# Shaping a minibinder for an MmyB-like ligand-binding domain

The target was the ligand-binding domain of an MmyB-like transcription regulator from Actinomycetes.

Target sequence: MLDALSRALRLDADQEMHLYRLARVVPSARGSSARESVSPTLLQLMDTYDSTPAFVLNRTLDILACNRLAEALFSPFTAADNLLRMVFTDPAGASFYAEWHRAAQATVATLRLAVGHDPNDARLTQLVNELSVASPAFRQYWEEGQVRGKTLDAKELVHPDVGTLSLTFQAFDVRDKPGQQLVIYQAEPGSPSDQALKLLGSLTATRDRERRDVEASSTD

The binder began as a 68-residue miniprotein: SSEEEMAEMMRQMFPSVYNGDGSISIPLDFDEDGDGDDSQETPKMFFEFMELYFSMTREERKELLESL

Co-folded model of the target and the binder:
Amino acid sequence: MLDALSRALRLDADQEMHLYRLARVVPSARGSSARESVSPTLLQLMDTYDSTPAFVLNRTLDILACNRLAEALFSPFTAADNLLRMVFTDPAGASFYAEWHRAAQATVATLRLAVGHDPNDARLTQLVNELSVASPAFRQYWEEGQVRGKTLDAKELVHPDVGTLSLTFQAFDVRDKPGQQLVIYQAEPGSPSDQALKLLGSLTATRDRERRDVEASSTD
Amino acid sequence: SSEEEMAEMMRQMFPSVYNGDGSISIPLDFDEDGDGDDSQETPKMFFEFMELYFSMTREERKELLESL
Repeated sequence: MLDALSRALRLDADQEMHLYRLARVVPSARGSSARESVSPTLLQLMDTYDSTPAFVLNRTLDILACNRLAEALFSPFTAADNLLRMVFTDPAGASFYAEWHRAAQATVATLRLAVGHDPNDARLTQLVNELSVASPAFRQYWEEGQVRGKTLDAKELVHPDVGTLSLTFQAFDVRDKPGQQLVIYQAEPGSPSDQALKLLGSLTATRDRERRDVEASSTD
Repeated sequence: SSEEEMAEMMRQMFPSVYNGDGSISIPLDFDEDGDGDDSQETPKMFFEFMELYFSMTREERKELLESL
């Protein structure tokens, strides 16, 4: 699972060894739009696919889109907009990732692959600088340079509403958007995690109804 | 591994999303010109397959692979 993600993101891994030392980023990486988009058809399909968490990542681990269940899964975070921020700077990260050290190592290793792809990427430079200032732990993992990806087949997450979730993820390249991947978390059918995901979906639907009911009554 | 099982299943069921290097690509290059080419069918079929695949236990997935 992580092997597919690592494999897709490691296209230039041999070139990367020299590039991660380049803290000097050229500011001339404005050749394309600063904002990255997800195909409207993919967004539409993700909205109808609600049986397991699904979301879209780019090379710098920005979360570009989530389906409803992924939004529910990430609800403990202040802003679920980048996996590195979620691991290293968001207050929820230490509780959400049961094996936090593995999540930290995996997200940093993935970010290093992005250096090999485009060392002049302005988003990459901005993100590395931001995280290095905000997190001594990120600096330490970044400087250690260990990317021997011991890939987990399962990821243990902790959600305050439903408890522990043992999930396996699958990652798929988006053909028309190089560097974008659709990620799907999956629980073994019939397992406690499968039941917990269903509960999470039900709780979110109930919360959405209650919020709408409060908004409707507040104008009276 | 679960990734190798998924890749083999994709190779058999949806060769158009299989890249040949072991990776899998979603064909999200939707051309909506409508010239009788239903390019949106494959992405919908991909999601329907994933929903089916993730509803199966590991033993059921292995049995399906052997039947191909």

The site combined the target's exposed strand around Phe172 and Asp173 with a neighboring hydrophobic patch that included Leu42, Leu45 and Tyr49. The binder paired a short strand with the first and laid its second helix across the patch. All structures and effects on binding here came from a prediction model, so they are plausible guesses rather than measurements.

A script chose the edits, each time working on the best design so far, the parent sequence. Target residues are labeled as such, and all others belong to the binder.

## 1. E3L, D29R, R58Q

Together, E3L, D29R and R58Q decreased predicted affinity. In the parent, Glu3 had no lasting contact, Arg58 grazed target Glu188, and Asp29 made a backbone hydrogen bond to target Asp176 despite their like charges. Arginine might have eased that repulsion, but the variant could not be placed reliably, leaving the cause unclear.

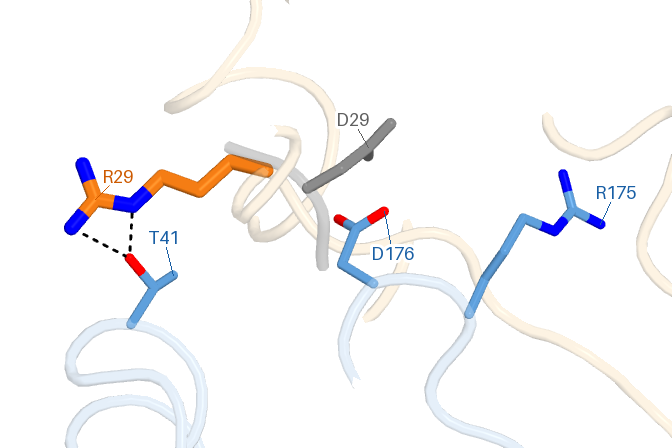
D29R near target Thr41, Arg175 and Asp176, with the old side chain gray, the new one orange and target residues blue. Here and below, any dashes link polar atoms that lie close in one sampled model; the text goes by what most predictions agree on, which may be fewer bonds.

## 2. S2T, P27D

With S2T and P27D, predicted affinity stayed about level. Thr2 gave up serine's faint contact with target Thr168 and Gln170, while Asp27 rested against target Arg175 as proline had. Met10 reached target Phe172, but the parent was kept.

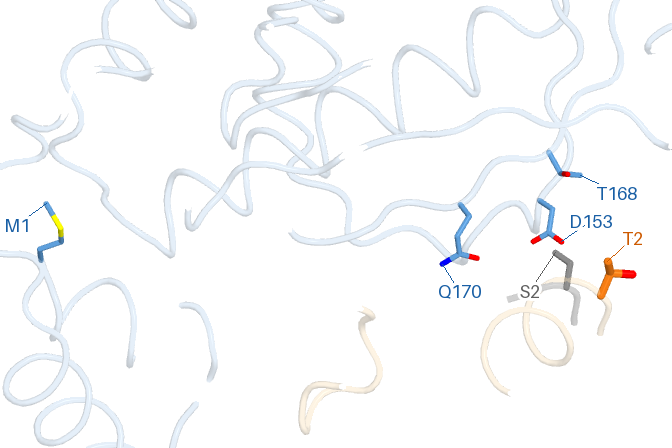
S2T with target Thr168 and Gln170.

## 3. M6Q, D21Y, R58K

M6Q, D21Y and R58K lowered predicted affinity and left the binding position uncertain. Met6 had leaned on target Gln170, whereas Asp21 was free and Arg58 peripheral. Making position 6 more polar may have hurt, though no edit could be singled out.

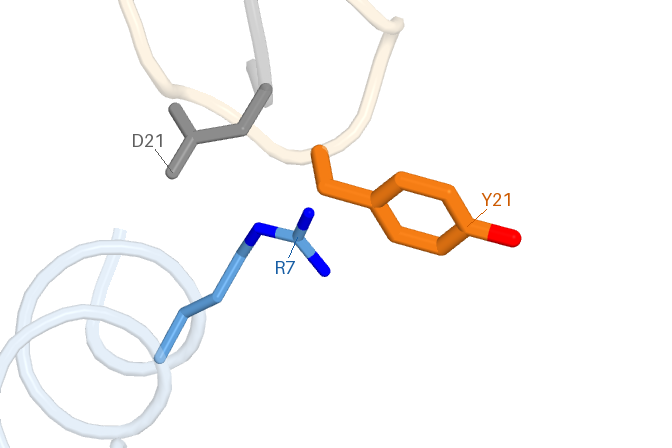
D21Y overlaid on the parent's pose, with target Arg7.

## 4. P27V, P43N, R61L

Predicted affinity fell with P27V, P43N and R61L. Pro27 had lain against target Arg175, and Pro43 and Arg61 had skimmed target Leu45 and Gln186, respectively. No dependable arrangement emerged to show what replaced those contacts.

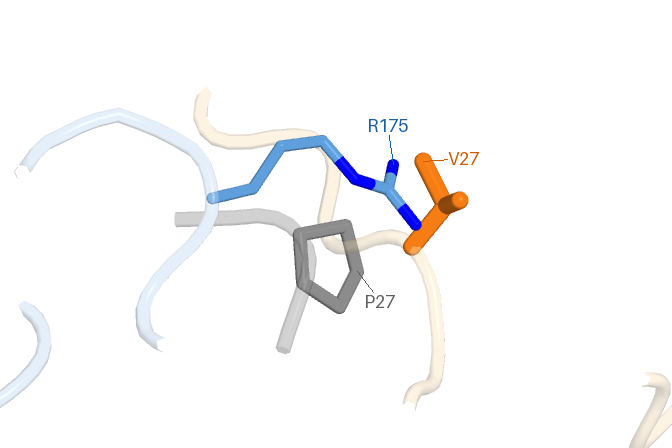
P27V overlaid on the parent's pose, beside target Arg175.

## 5. D21S, S25H, R61K

The combination of D21S, S25H and R61K reduced predicted affinity. Of the original residues, only Ser25 had a substantial contact, with target Arg175. A bulkier histidine might have crowded it, but the modeled complex was too uncertain to tell.

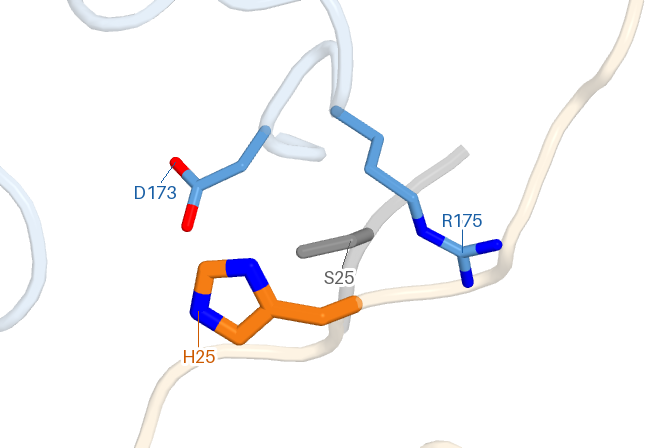
S25H overlaid on the parent's pose, near target Asp173 and Arg175.

## 6. S23E, F30I, R61V

S23E, F30I and R61V brought a decrease in predicted affinity. Ser23 had brushed target Asp173, Phe30 had rested on target Thr41, and Arg61 had been marginal. Glutamate near an aspartate could have been repulsive, although no trustworthy pose was available to check.

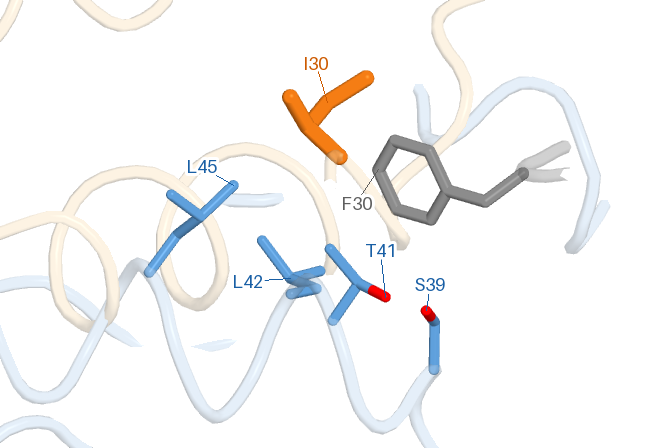
F30I overlaid on the parent's pose, with target Ser39, Thr41, Leu42 and Leu45.

## 7. I24W, P27D, F30E

I24W, P27D and F30E increased predicted affinity substantially, making this variant the parent sequence. Trp24 kept isoleucine's backbone pairing with target Asp173 and its contact with target Phe172, and also reached target Gln170. Asp27 stayed against target Arg175, though close to the like charge of target Asp176. Glu30 lost phenylalanine's contact with target Thr41.

Elsewhere, Ser2 hydrogen-bonded to target Glu188, Ile26 reached target Val174 and Pro43 settled onto target Leu45, while Met50 left target Phe172. The broad tryptophan ring was a plausible contributor, especially as P27D had appeared in the neutral variant 2, but it was never tested alone.

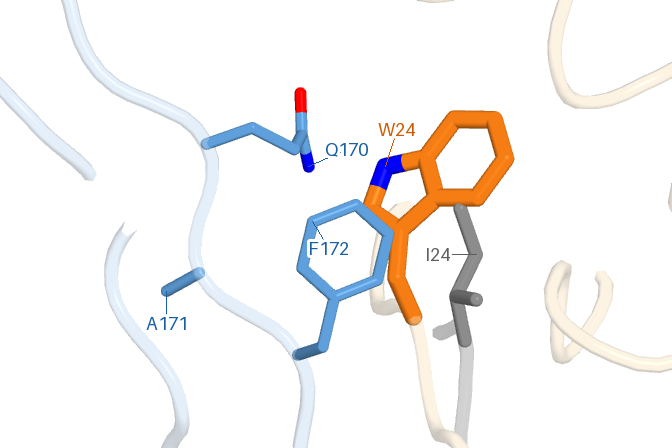
I24W beside target Gln170, Ala171 and Phe172.

## 8. S23H, S39I

Predicted affinity dropped sharply with S23H and S39I. Neither serine had held a steady contact; His23 only grazed target Asp173, and Ile39 stayed clear. Ser25 gained a hydrogen bond to target Arg175, but Ser2 lost target Glu188, Ile26 lost target Leu182 and Phe47 lost target Met46. The damage therefore seemed indirect.

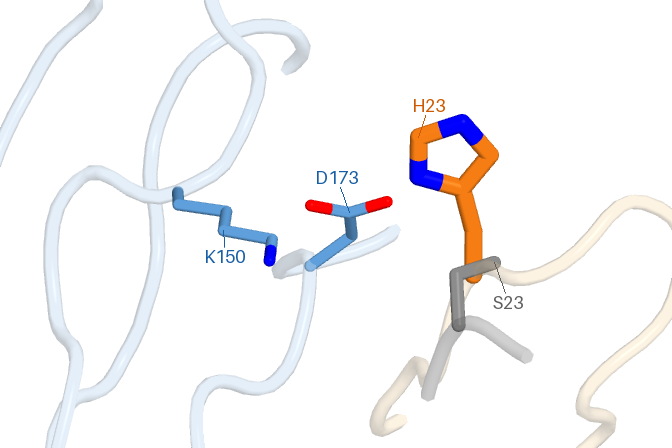
S23H with target Lys150 and Asp173.

## 9. I26L, P43A, F54A

I26L, P43A and F54A raised predicted affinity, and all were carried forward. Leu26 retained the backbone bonds to target Asp173 and Arg175 but shed isoleucine's contacts with target Phe172, Val174 and Leu182. Ala43 only skimmed target Leu45, and Ala54 gave up phenylalanine's close fit against target Thr52, Ile184 and Gln186.

Gln40 gained a hydrogen bond to target Thr41, but the contacts, mostly losses, did not explain the improvement. Alanine favors helices, so the second helix may simply have sat better.

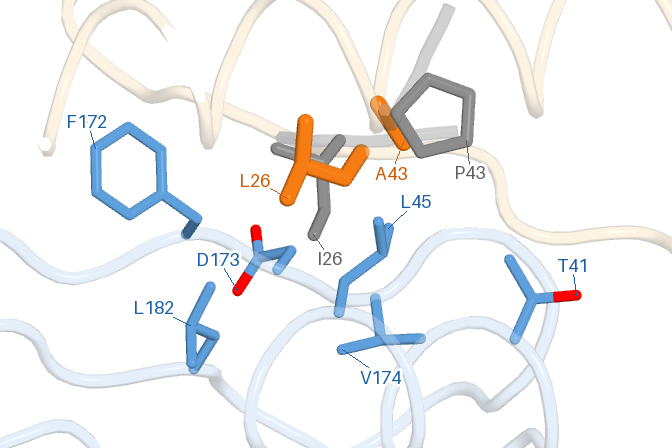
I26L and P43A with target Leu45, Phe172, Val174 and Leu182.

## 10. L28Y, R61K

L28Y and R61K caused a large decrease in predicted affinity, and the model no longer placed the binder with confidence. Leu28 had nestled among target Ser39, Thr41 and Leu42, with its backbone bonded to target Asp176. Arg61 had rested on target Pro189. Tyrosine may have been too large for leucine's niche, though the lysine could also have contributed.

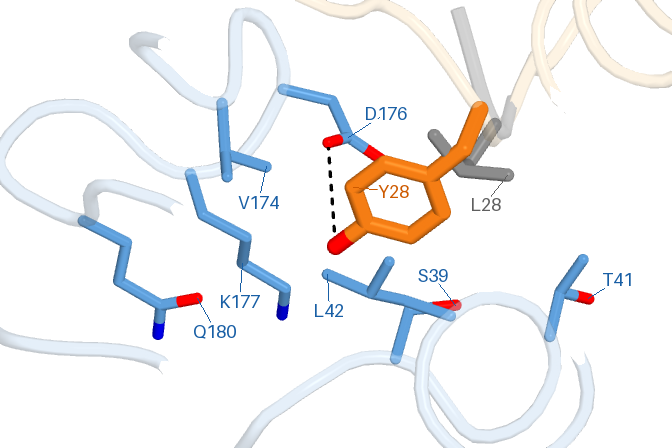
L28Y among target Ser39, Thr41, Leu42 and Asp176.

## 11. E51W, R58H

Predicted affinity declined with E51W and R58H. Trp51 still lay against target Tyr49 but lacked glutamate's hydrogen bond to target Ser51. His58 replaced arginine's salt bridge to target Glu188 with a hydrogen bond. These weakened polar links, along with Phe46 leaving target Ile184 and Met50 leaving target Tyr49, could account for the decline.

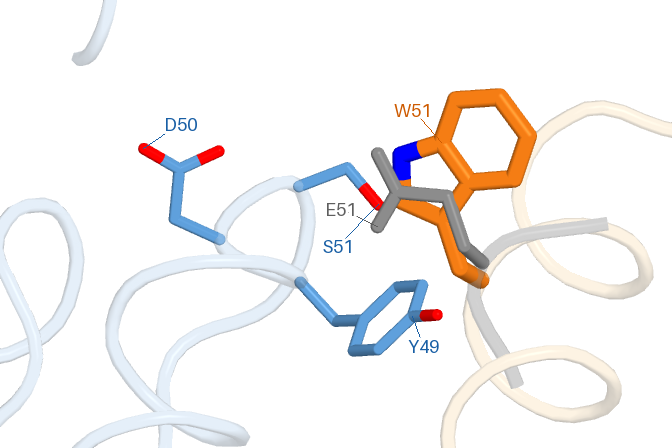
E51W next to target Tyr49, Asp50 and Ser51.

## 12. W24Y, K44R

W24Y and K44R left predicted affinity essentially unchanged, and the parent stayed. Like tryptophan, Tyr24 covered target Phe172 and paired with the backbone of target Asp173. Arg44 took over lysine's contact with target Leu45. Both swaps apparently preserved the chemistry that mattered.

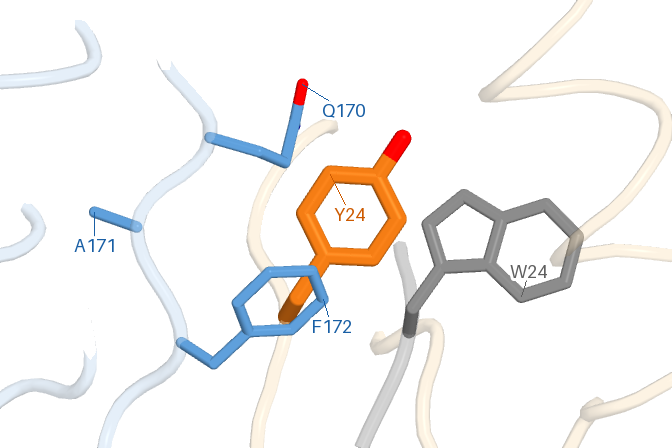
W24Y beside target Gln170, Ala171 and Phe172.

## 13. S23H, E51D

Combining S23H with E51D increased predicted affinity and gave a new parent sequence. His23 hydrogen-bonded to target Asp173, where serine had made no lasting contact. The shorter Asp51 kept glutamate's contact with target Tyr49 and its bond to target Ser51. Trp24 regained target Gln170, while Met10 left target Phe172.

The histidine's bond may have helped, but S23H had also appeared in the much poorer variant 8. Either its value depended on context or S39I had outweighed it there.

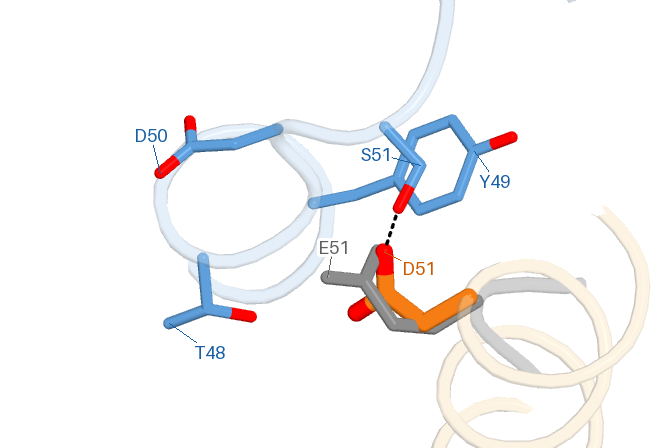
E51D with target Thr48, Tyr49, Asp50 and Ser51.

## 14. P15G, S39I, F47K

P15G, S39I and F47K cut predicted affinity steeply, and the binder shifted. Position 15 remained out of contact, and Ile39 newly met target Gln44. Phe47 had sat among target Leu42, Leu45, Met46, Tyr49 and Leu182, but Lys47 kept only the tyrosine. A charge was probably ill suited to this oily pocket, although S39I had already accompanied a large loss.

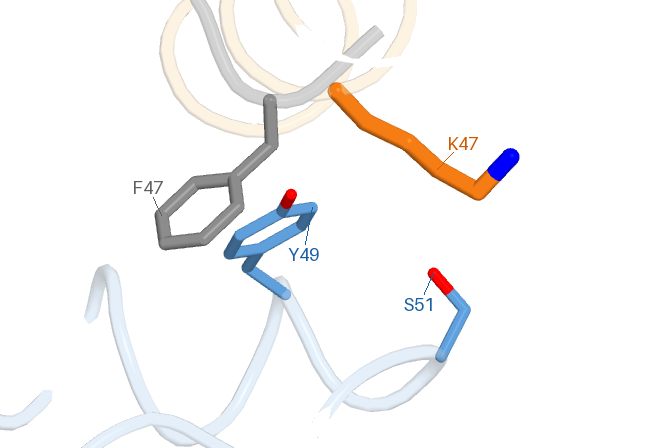
F47K near target Tyr49 and Ser51, with the old binder overlaid on the new pose.

## 15. P15G, D29G, S55Y

A large drop in predicted affinity followed P15G, D29G and S55Y. Gly15 stayed off the target, and Gly29 grazed target Asp176 as aspartate had. Unlike serine, Tyr55 reached target Ser51 and Lys198, but the binder moved, separating Ser2 from target Glu188, Met6 from target Gln186 and Ser25 from target Arg175. The glycines may have loosened the loops, or the tyrosine may have displaced the helix.

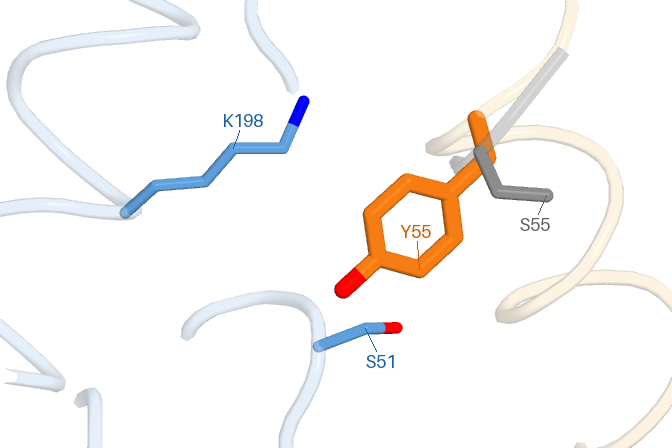
S55Y with target Ser51 and Lys198.

## 16. S1M, S16M, Q40A

S1M, S16M and Q40A decreased predicted affinity markedly. Position 1 remained free. Met16 traded serine's backbone bond to target Arg175 for contact with target Phe172, and Ala40 lost glutamine's hold on target Thr41. The binder shifted and Val17 left target Phe172, suggesting that methionine had competed for that ring.

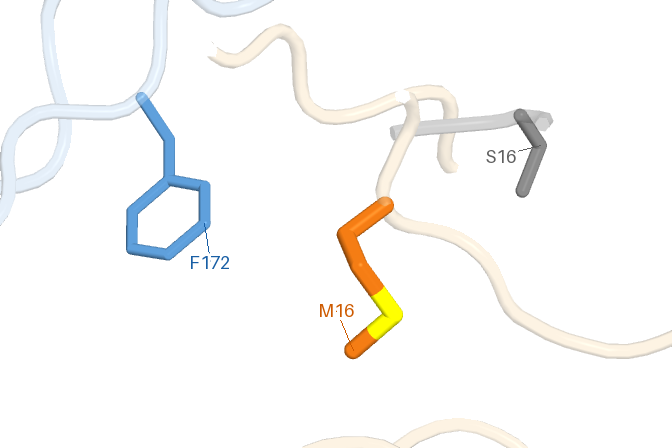
S16M beside target Phe172, with the old binder overlaid on the new pose.

## 17. V17Q, D51E, R61Y

With V17Q, D51E and R61Y, predicted affinity fell a long way. Gln17 lost valine's contact with target Phe172. Glu51 kept aspartate's partners and added a bond to the backbone of target Ser51, while Tyr61 extended arginine's contact with target Pro189 to target Glu188.

The binder nevertheless shifted, and Ser16 lost its bond to target Arg175. Since earlier parents had tolerated Glu51, the polar residue at 17 or the ring at 61 seemed the likelier cause.

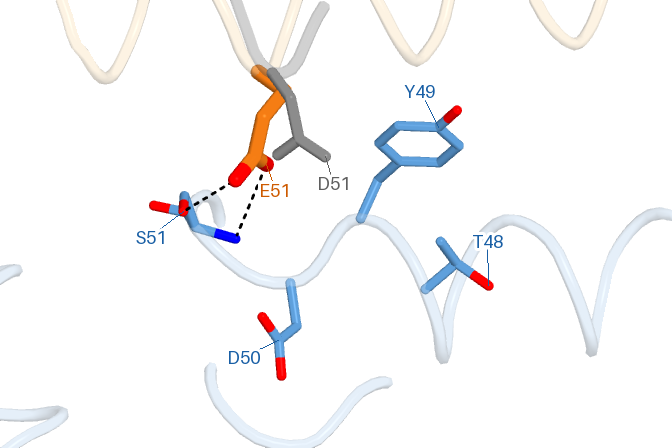
D51E with target Thr48, Tyr49, Asp50 and Ser51.

## What this target wants

Variant 13 was the best overall, with a confidently modeled interface and much higher predicted affinity than the start. It carried S23H, I24W, I26L, P27D, F30E, P43A, E51D and F54A.

Final sequence: SSEEEMAEMMRQMFPSVYNGDGHWSLDLDEDEDGDGDDSQETAKMFFEFMDLYASMTREERKELLESL

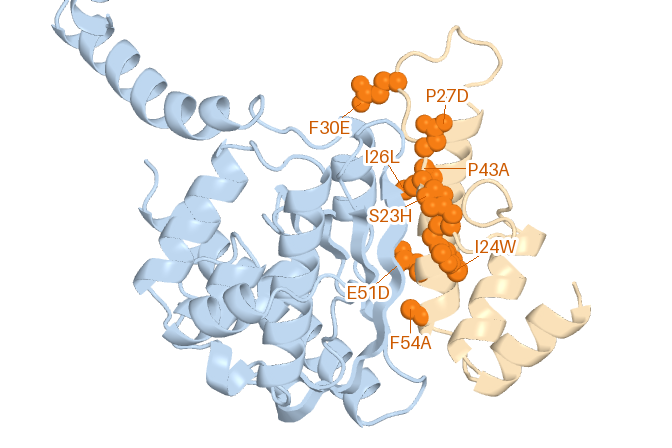
The final complex, with the target pale blue, the binder pale orange and side chains that differ from the start as orange spheres.

The predictions favored a binder strand whose positions 24 and 26 paired with the backbone of target Asp173 and Arg175. Tryptophan or tyrosine at 24 covered target Phe172, joined by the nonpolar Val17 and Phe46. Phe47 filled the hydrophobic pocket, Leu28 fitted beside target Leu42, and alanine sufficed at 43 and 54.

Around that core, the favored design used polar partners: Ser16 for target Arg175, His23 for target Asp173, Asp51 for target Ser51 and Arg58 for target Glu188.

Because edits came in groups, the warnings are tentative. The predictions disfavored variants with a charge at 47, a polar residue at 17, added bulk at 16, 28, 51 or 55, glycine at 15 or isoleucine at 39. New contacts did not pay off when the binder slid from its established pose.